Engineer: The target is putative cysteine-rich receptor-like protein kinase 31 from Arabidopsis thaliana, Gnk2-homologous domain: LEPTHAVYNTMRFQGNLTAYTRTWDAFMNFMFTRVGQTRYLADISPRINQEPLSPDLIYALMQCIPGISSEDCETCLGKCVDDYQSCCNGFIGGVVNKPVCYFRWDGYKY

The starting nanobody, numbered sequentially, is: QVQLQESGGGLVQAGGSLRLSCAASGNTDDIYRMGWYRQAPGKEREFVAAILLRGGTDYADSVKGRFTISRDNAKNTVYLQMNSLKPEDTAVYYCASNSGSYWGQGTQVTVSS

The predicted pose of the binder on its target:
Amino acid sequence: LEPTHAVYNTMRFQGNLTAYTRTWDAFMNFMFTRVGQTRYLADISPRINQEPLSPDLIYALMQCIPGISSEDCETCLGKCVDDYQSCCNGFIGGVVNKPVCYFRWDGYKY
Amino acid sequence: QVQLQESGGGLVQAGGSLRLSCAASGNTDDIYRMGWYRQAPGKEREFVAAILLRGGTDYADSVKGRFTISRDNAKNTVYLQMNSLKPEDTAVYYCASNSGSYWGQGTQVTVSS
Repeated sequence: LEPTHAVYNTMRFQGNLTAYTRTWDAFMNFMFTRVGQTRYLADISPRINQEPLSPDLIYALMQCIPGISSEDCETCLGKCVDDYQSCCNGFIGGVVNKPVCYFRWDGYKY
Repeated sequence: QVQLQESGGGLVQAGGSLRLSCAASGNTDDIYRMGWYRQAPGKEREFVAAILLRGGTDYADSVKGRFTISRDNAKNTVYLQMNSLKPEDTAVYYCASNSGSYWGQGTQVTVSS
């Protein structure tokens, strides 16, 4: 009975979706390799394929509670990304909150 | 581009075991997660198991304790060890990179009673 609490922005990315996916994968890989050590990571993606009329950056925050292992932190955050992609792939932002971790991303600067 | 190639499917009797492999090639530097999904005839594709870059694993409830996902990073290959197979495990098994950015062609697993 551990609920996931998630809220998604319903606007879809309006540029080249292949470029978005490629940038997303590289950015998530970068964040996952580091967040287990820090328990908190906020960062900005590389530019999405030079599309001038769409959001060209992804802003993301990953956070885990103190005291869990790097592996457990990565696993929880991986489930957050899976929830987004299974439900709502292509939406330009959201928050997924789980008992031991928190994932937020946005296509706008903040 | 990433190419994924599954292998190891086949016909097996209930209670038996199979080991599936998924080899990744191409631009694999951005793979942080590999997963297995399956689709039985007339049903929607469902999640089976996933493994993260540092070895964290997740399993569907229906396969916990029977299936084990593992990874050989040197070979860019993930494995799914399937034990105690049941007829309801019959499906085409697909490998996917990340959360579905790329998919393999699938390998058939058939479990006879």

Analyst: All structures and binding effects here are computed, and only experiments could confirm them.

Engineer: The first variant is N98D, in the binder's CDR3. N98 lies against target D25 and hydrogen-bonds to it. What happens?

Analyst: Predicted affinity is lower, and the model cannot place the binder reliably. Swapping an amide for a carboxylate probably sets up repulsion with D25. The starting design remains the incumbent.

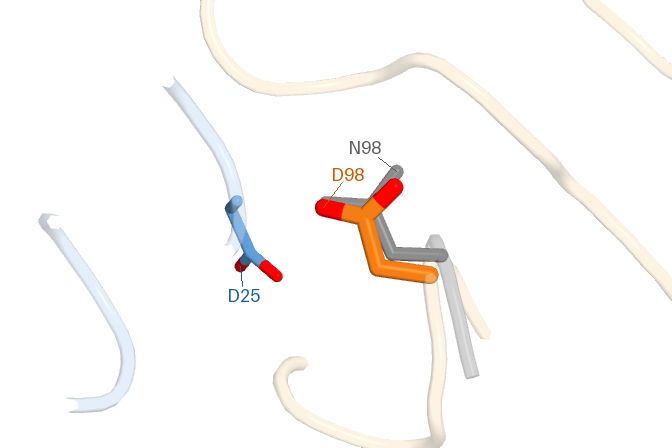
N98D near target D25, overlaid on the earlier pose, with the old side chain gray, the new one orange and target residues blue. These views use one predicted model apiece and draw its polar contacts as dashes; the text counts only contacts that most of the models share.

Engineer: What about D29F in CDR1 with L53V in CDR2? The backbone of D29 hydrogen-bonds to target N29, while L53 only grazes target N29, T33 and E74.

Analyst: Predicted binding is much stronger, so this becomes the incumbent. F29 hardly meets the target, but V53 rests against target F32 and T33. The backbones of binder V53, G55 and G56 now hydrogen-bond to target E74, and binder L52 reaches F32, though binder S99 loses its bond to target Q85. The smaller valine may let CDR2 sit closer, but neither edit is tested alone.

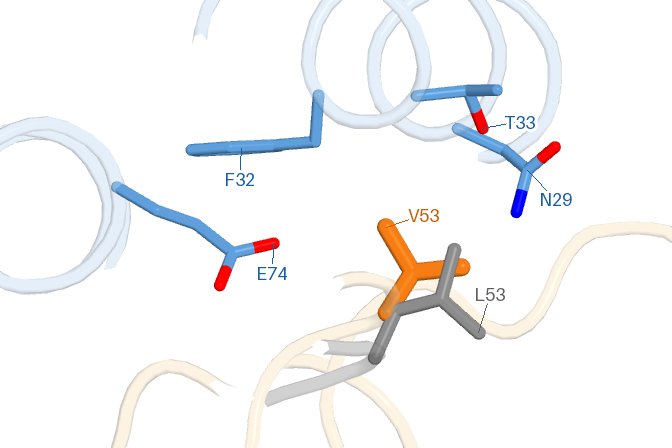
L53V with target N29, F32, T33 and E74.

Engineer: Next come L52H and R54S in CDR2. L52 touches target F32 and E74. R54 lies along target T33 and E74, bonding to T33's backbone and, through its own backbone, to E74.

Analyst: Predicted affinity decreases sharply, with no dependable pose. Histidine makes a hydrophobic contact more polar, and serine lacks arginine's reach. Either could be responsible.

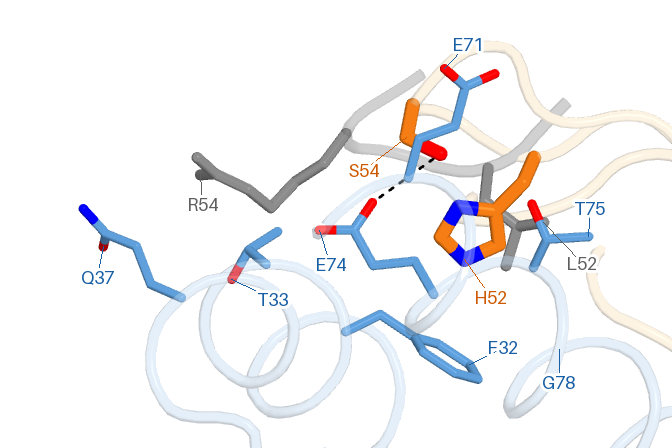
R54S and L52H near target F32, T33 and E74.

Engineer: And Y32R with G56A? Binder Y32 nestles against target M28, N29, F32 and V81, and G56's backbone bonds to target E74.

Analyst: This variant is far less likely to bind, by the model, and its placement is uncertain. Arginine brings charge to a largely hydrophobic patch, while alanine may strain a turn that suits glycine.

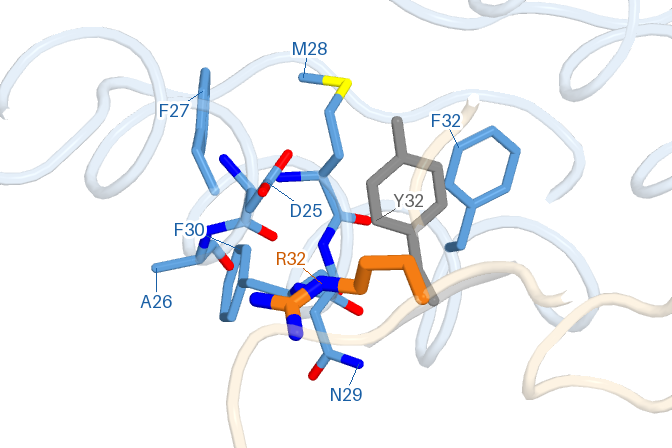
Y32R overlaid on the earlier pose near target M28, N29 and F32.

Engineer: Suppose CDR1 takes D30R and Y32Q. D30 sits against target D25 and A26, and Y32 covers that same patch.

Analyst: Predicted binding is much weaker, without a trustworthy pose. Arginine might seem a good partner for D25, but any benefit could be masked by losing the tyrosine ring.

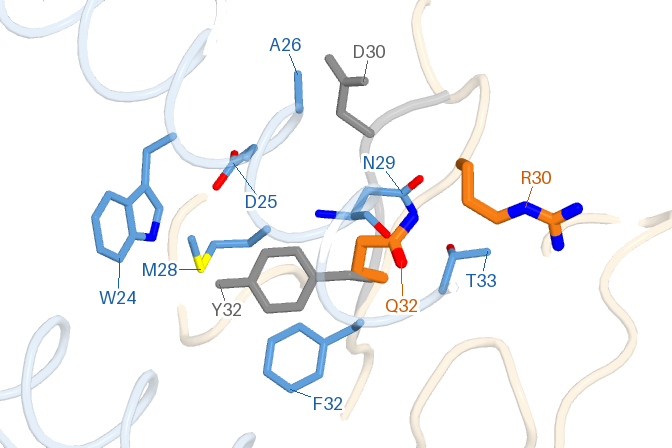
Y32Q and D30R overlaid on the earlier pose near target D25, A26, M28 and F32.

Engineer: How does L52Y fare alone, replacing the leucine that touches target F32 and E74?

Analyst: Predicted affinity is about the same, and the incumbent stays. Y52 gives up F32, lies along target E74, T75 and G78, and hydrogen-bonds to target D82. Binder Y32 gains target D25, while binder D58 loses T75. The gains and losses seem to cancel.

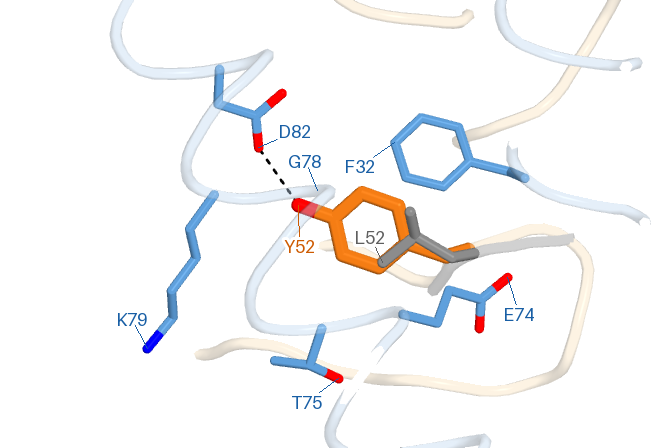
L52Y with target F32, E74, T75, G78 and D82.

Engineer: What does N98G do, removing the side chain that bonds to target D25?

Analyst: Predicted affinity decreases. G98 only brushes target D25 and Q85. Contacts shift elsewhere: binder R33 gains a bond to Q85, but binder V53 leaves target F32 and G55 loses its bond to target E74. Together with N98D, this suggests that D25 favors a neutral hydrogen-bond donor here.

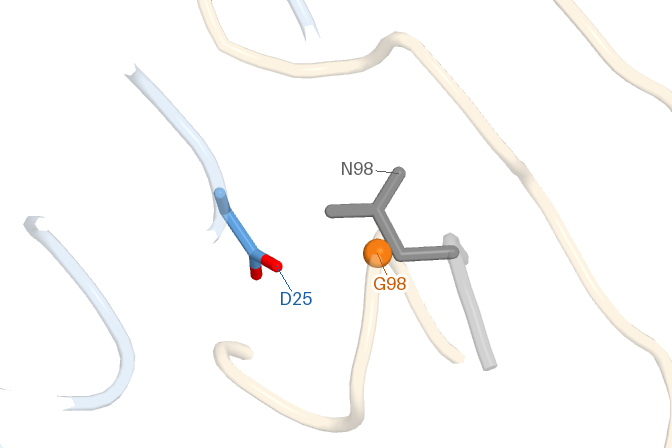
N98G beside target D25.

Engineer: Then there is R33Q in CDR1. R33 forms a salt bridge with target D82.

Analyst: By the model, binding is far less likely, and no reliable pose emerges. Glutamine can hydrogen-bond but is shorter and uncharged, so the lost salt bridge is the likely cause.

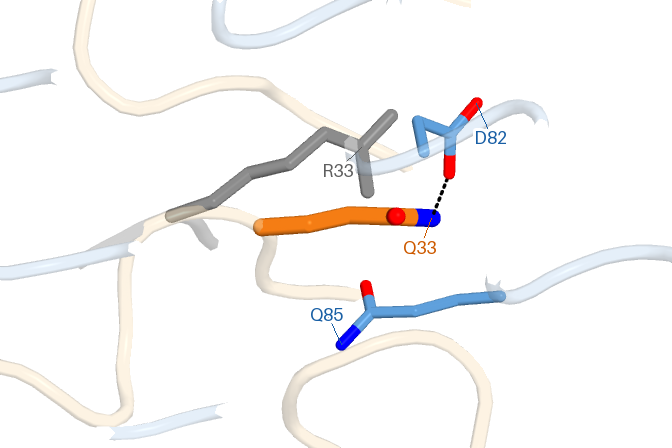
R33Q near target D82 and Q85.

Engineer: Take D58T in CDR2 with S99P in CDR3. D58 touches target T75 and forms a salt bridge with K79. S99 bonds to target D82 and touches Q85.

Analyst: Predicted affinity is far lower, with the binding geometry unresolved. Threonine drops the charge, while proline removes the hydroxyl and backbone NH and constrains the loop. Their effects cannot be separated.

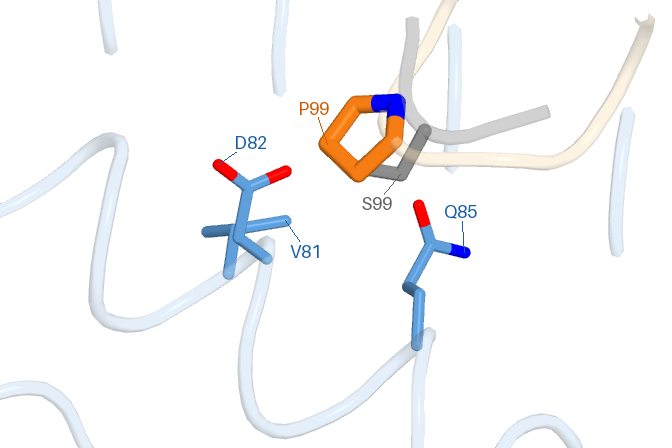
S99P near target V81, D82 and Q85.

Engineer: What about R54N by itself? That is the arginine running along target T33 and E74.

Analyst: The model predicts much weaker binding and settles on no clear pose. Asparagine is probably too short to reach T33's backbone, and it offers no positive charge near E74.

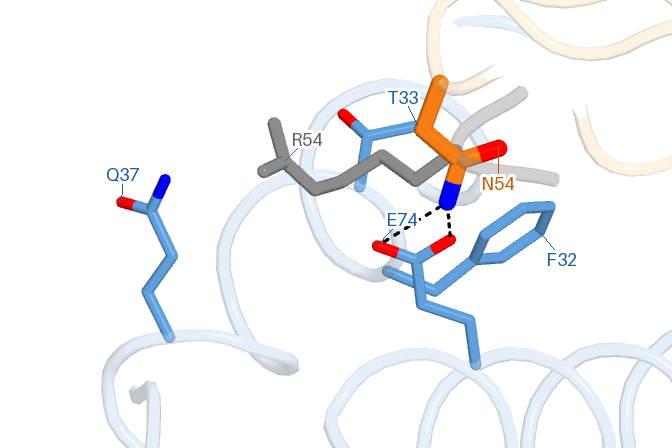
R54N near target F32, T33, Q37 and E74.

Engineer: Now I31N in CDR1 with L52R. I31 has only a glancing contact with target N29, and L52 meets target F32 and E74.

Analyst: Predicted affinity drops steeply, and the pose is unreliable. Arginine may suit the F32 surface poorly despite the nearby acid, or isoleucine may be needed to shape CDR1.

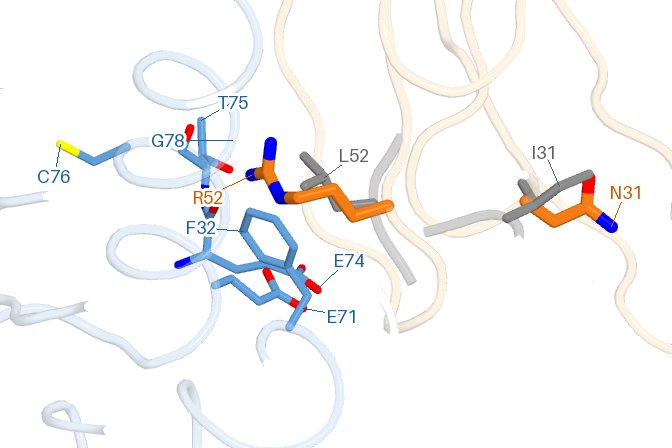
L52R and I31N overlaid on the earlier pose near target F32, E74 and G78.

Engineer: How about D30T with CDR3's S101T? D30 contacts target D25 and A26, and S101 hydrogen-bonds to D25.

Analyst: Predicted affinity is higher, making this the incumbent. Both threonines keep those contacts. Binder F29 gains a backbone bond to target N29, Y32 reaches target D25 and L52 reaches target G78, while D58 leaves target T75. Removing a negative charge beside D25 plausibly helps, though T101 may also contribute.

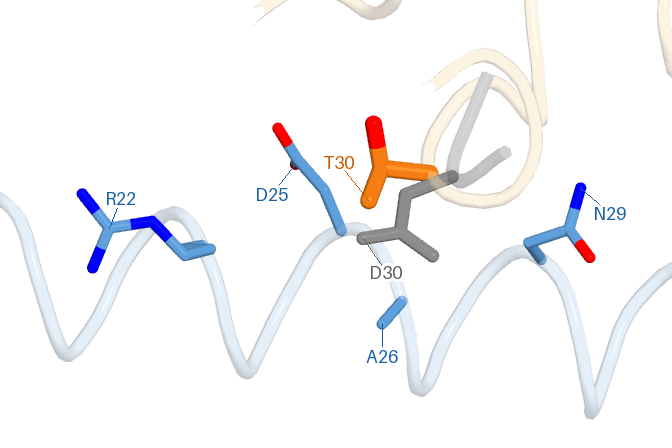
D30T with target R22, D25, A26 and N29.

Engineer: Consider T57I and D58V in CDR2. T57's backbone bonds to target T75, and D58 pairs with target K79.

Analyst: Predicted binding is weaker. I57 keeps the backbone bond and V58 still touches K79, but the salt bridge is gone, and binder L52 loses target G78. The missing charge is a plausible cause, although I57 could share the cost.

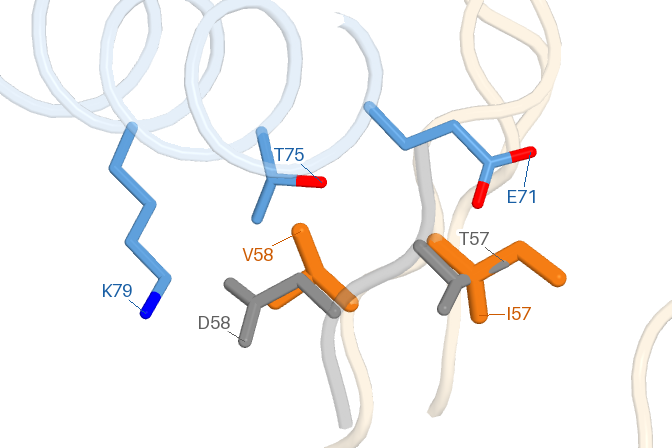
D58V and T57I with target E71, T75 and K79.

Engineer: And M34V? This CDR1 methionine has no steady contact with the target.

Analyst: Predicted affinity increases, and the variant takes over as incumbent. V34 has no steady contact either, and binder R54 loses its contact with target Q37. The contacts do not explain the gain, which might come from how the residue supports CDR1.

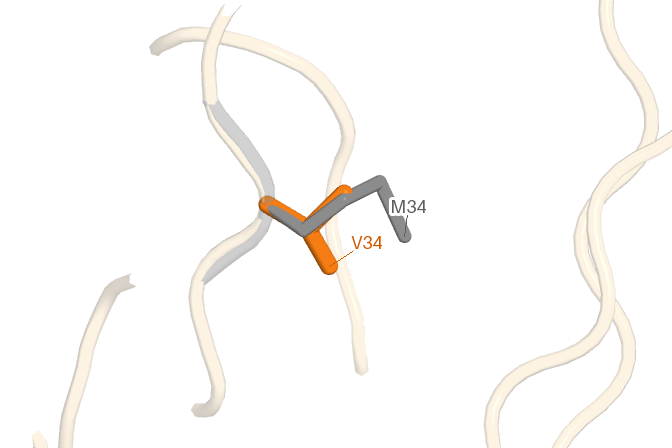
M34V, with no target residue close enough to draw.

Engineer: What of Y32S with G55Y? Y32 now touches target D25, M28, N29, F32 and V81 and hydrogen-bonds to Q85. G55's backbone bonds to target E74.

Analyst: The variant is much less likely to bind, by the model, which finds no convincing pose. Serine would leave the hydrophobic patch uncovered, and a bulky tyrosine could distort the CDR2 turn.

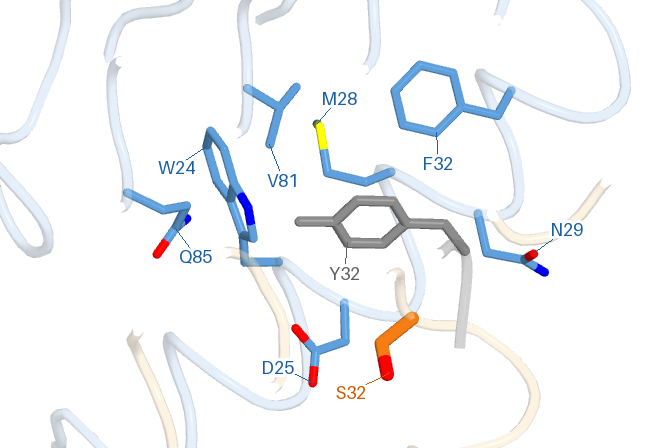
Y32S near target M28, N29, F32, V81 and Q85.

Engineer: How does Y32F with R54E do? Y32 supplies that ring and the bond to target Q85, while R54 lies against target F32, T33 and E74.

Analyst: Predicted affinity is much lower, and placement is uncertain. Phenylalanine keeps the ring but loses the hydroxyl, and glutamate may repel E74. Since R54N alone is so costly, this says little about whether the hydroxyl is needed.

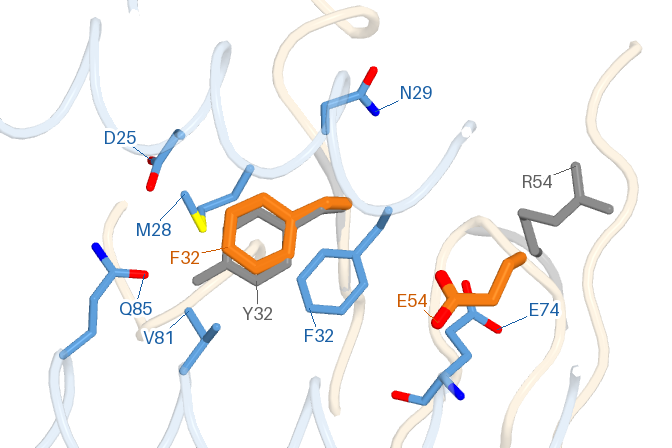
Y32F and R54E overlaid on the earlier pose near target F32, E74 and Q85.

Engineer: And Y32R with R33N? Y32 covers the patch around target M28 and F32, and R33 pairs with target D82.

Analyst: Predicted binding is far weaker, with no pose to rely on. The ring and the original salt bridge both go, and an arginine one position earlier apparently cannot compensate.

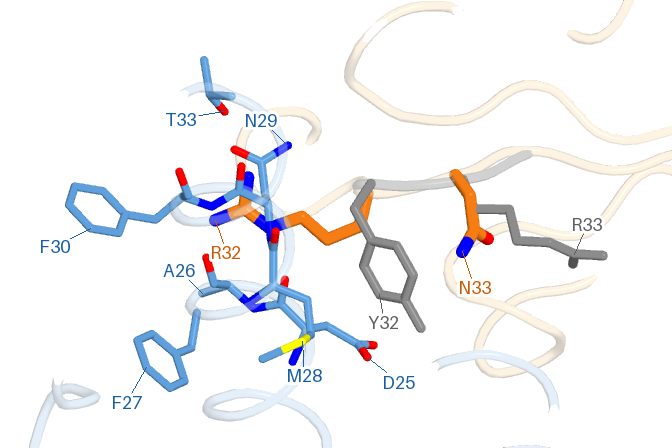
Y32R and R33N overlaid on the earlier pose near target D25, M28 and N29.

Engineer: Which design comes out best?

Analyst: The incumbent carrying D29F, D30T, M34V, L53V and S101T. Its predicted affinity is far higher than the start's, and the modelled interface is moderately confident.

Its sequence is: QVQLQESGGGLVQAGGSLRLSCAASGNTFTIYRVGWYRQAPGKEREFVAAILVRGGTDYADSVKGRFTISRDNAKNTVYLQMNSLKPEDTAVYYCASNSGTYWGQGTQVTVSS

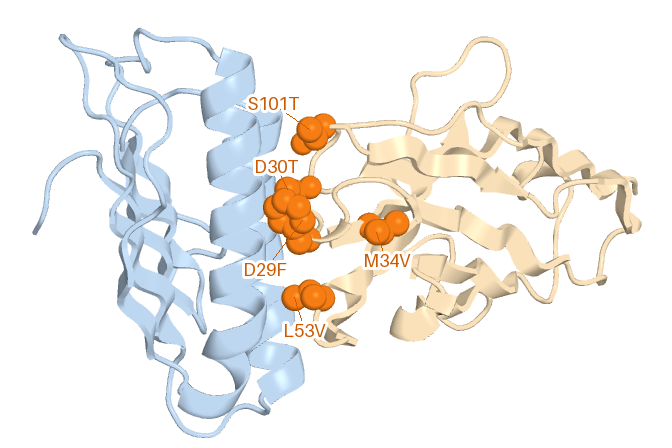
The final complex, with the target pale blue, the binder pale orange and the changed side chains as orange spheres.

Engineer: So what does this target want from a binder?

Analyst: The predictions favor binder R33 opposite target D82, and a long, positive R54 along target T33 and E74. Near target D25 they favor neutral, polar side chains: N98 and, as a pair, T30 and T101. Binder Y32 covers target M28, F32 and V81, and D58 pairs with target K79. Both look worth keeping, though they are only ever changed alongside other residues.

In CDR2, the predictions favor leucine or tyrosine at 52, then V53, G55 and G56 in a loop that bonds to target E74 through its backbone. V53 arrives together with F29, so they share the credit, while V34 helps without steady contact. Avoid acids facing target D25 or E74, shortening either arginine, and probably stripping the ring from binder position 32.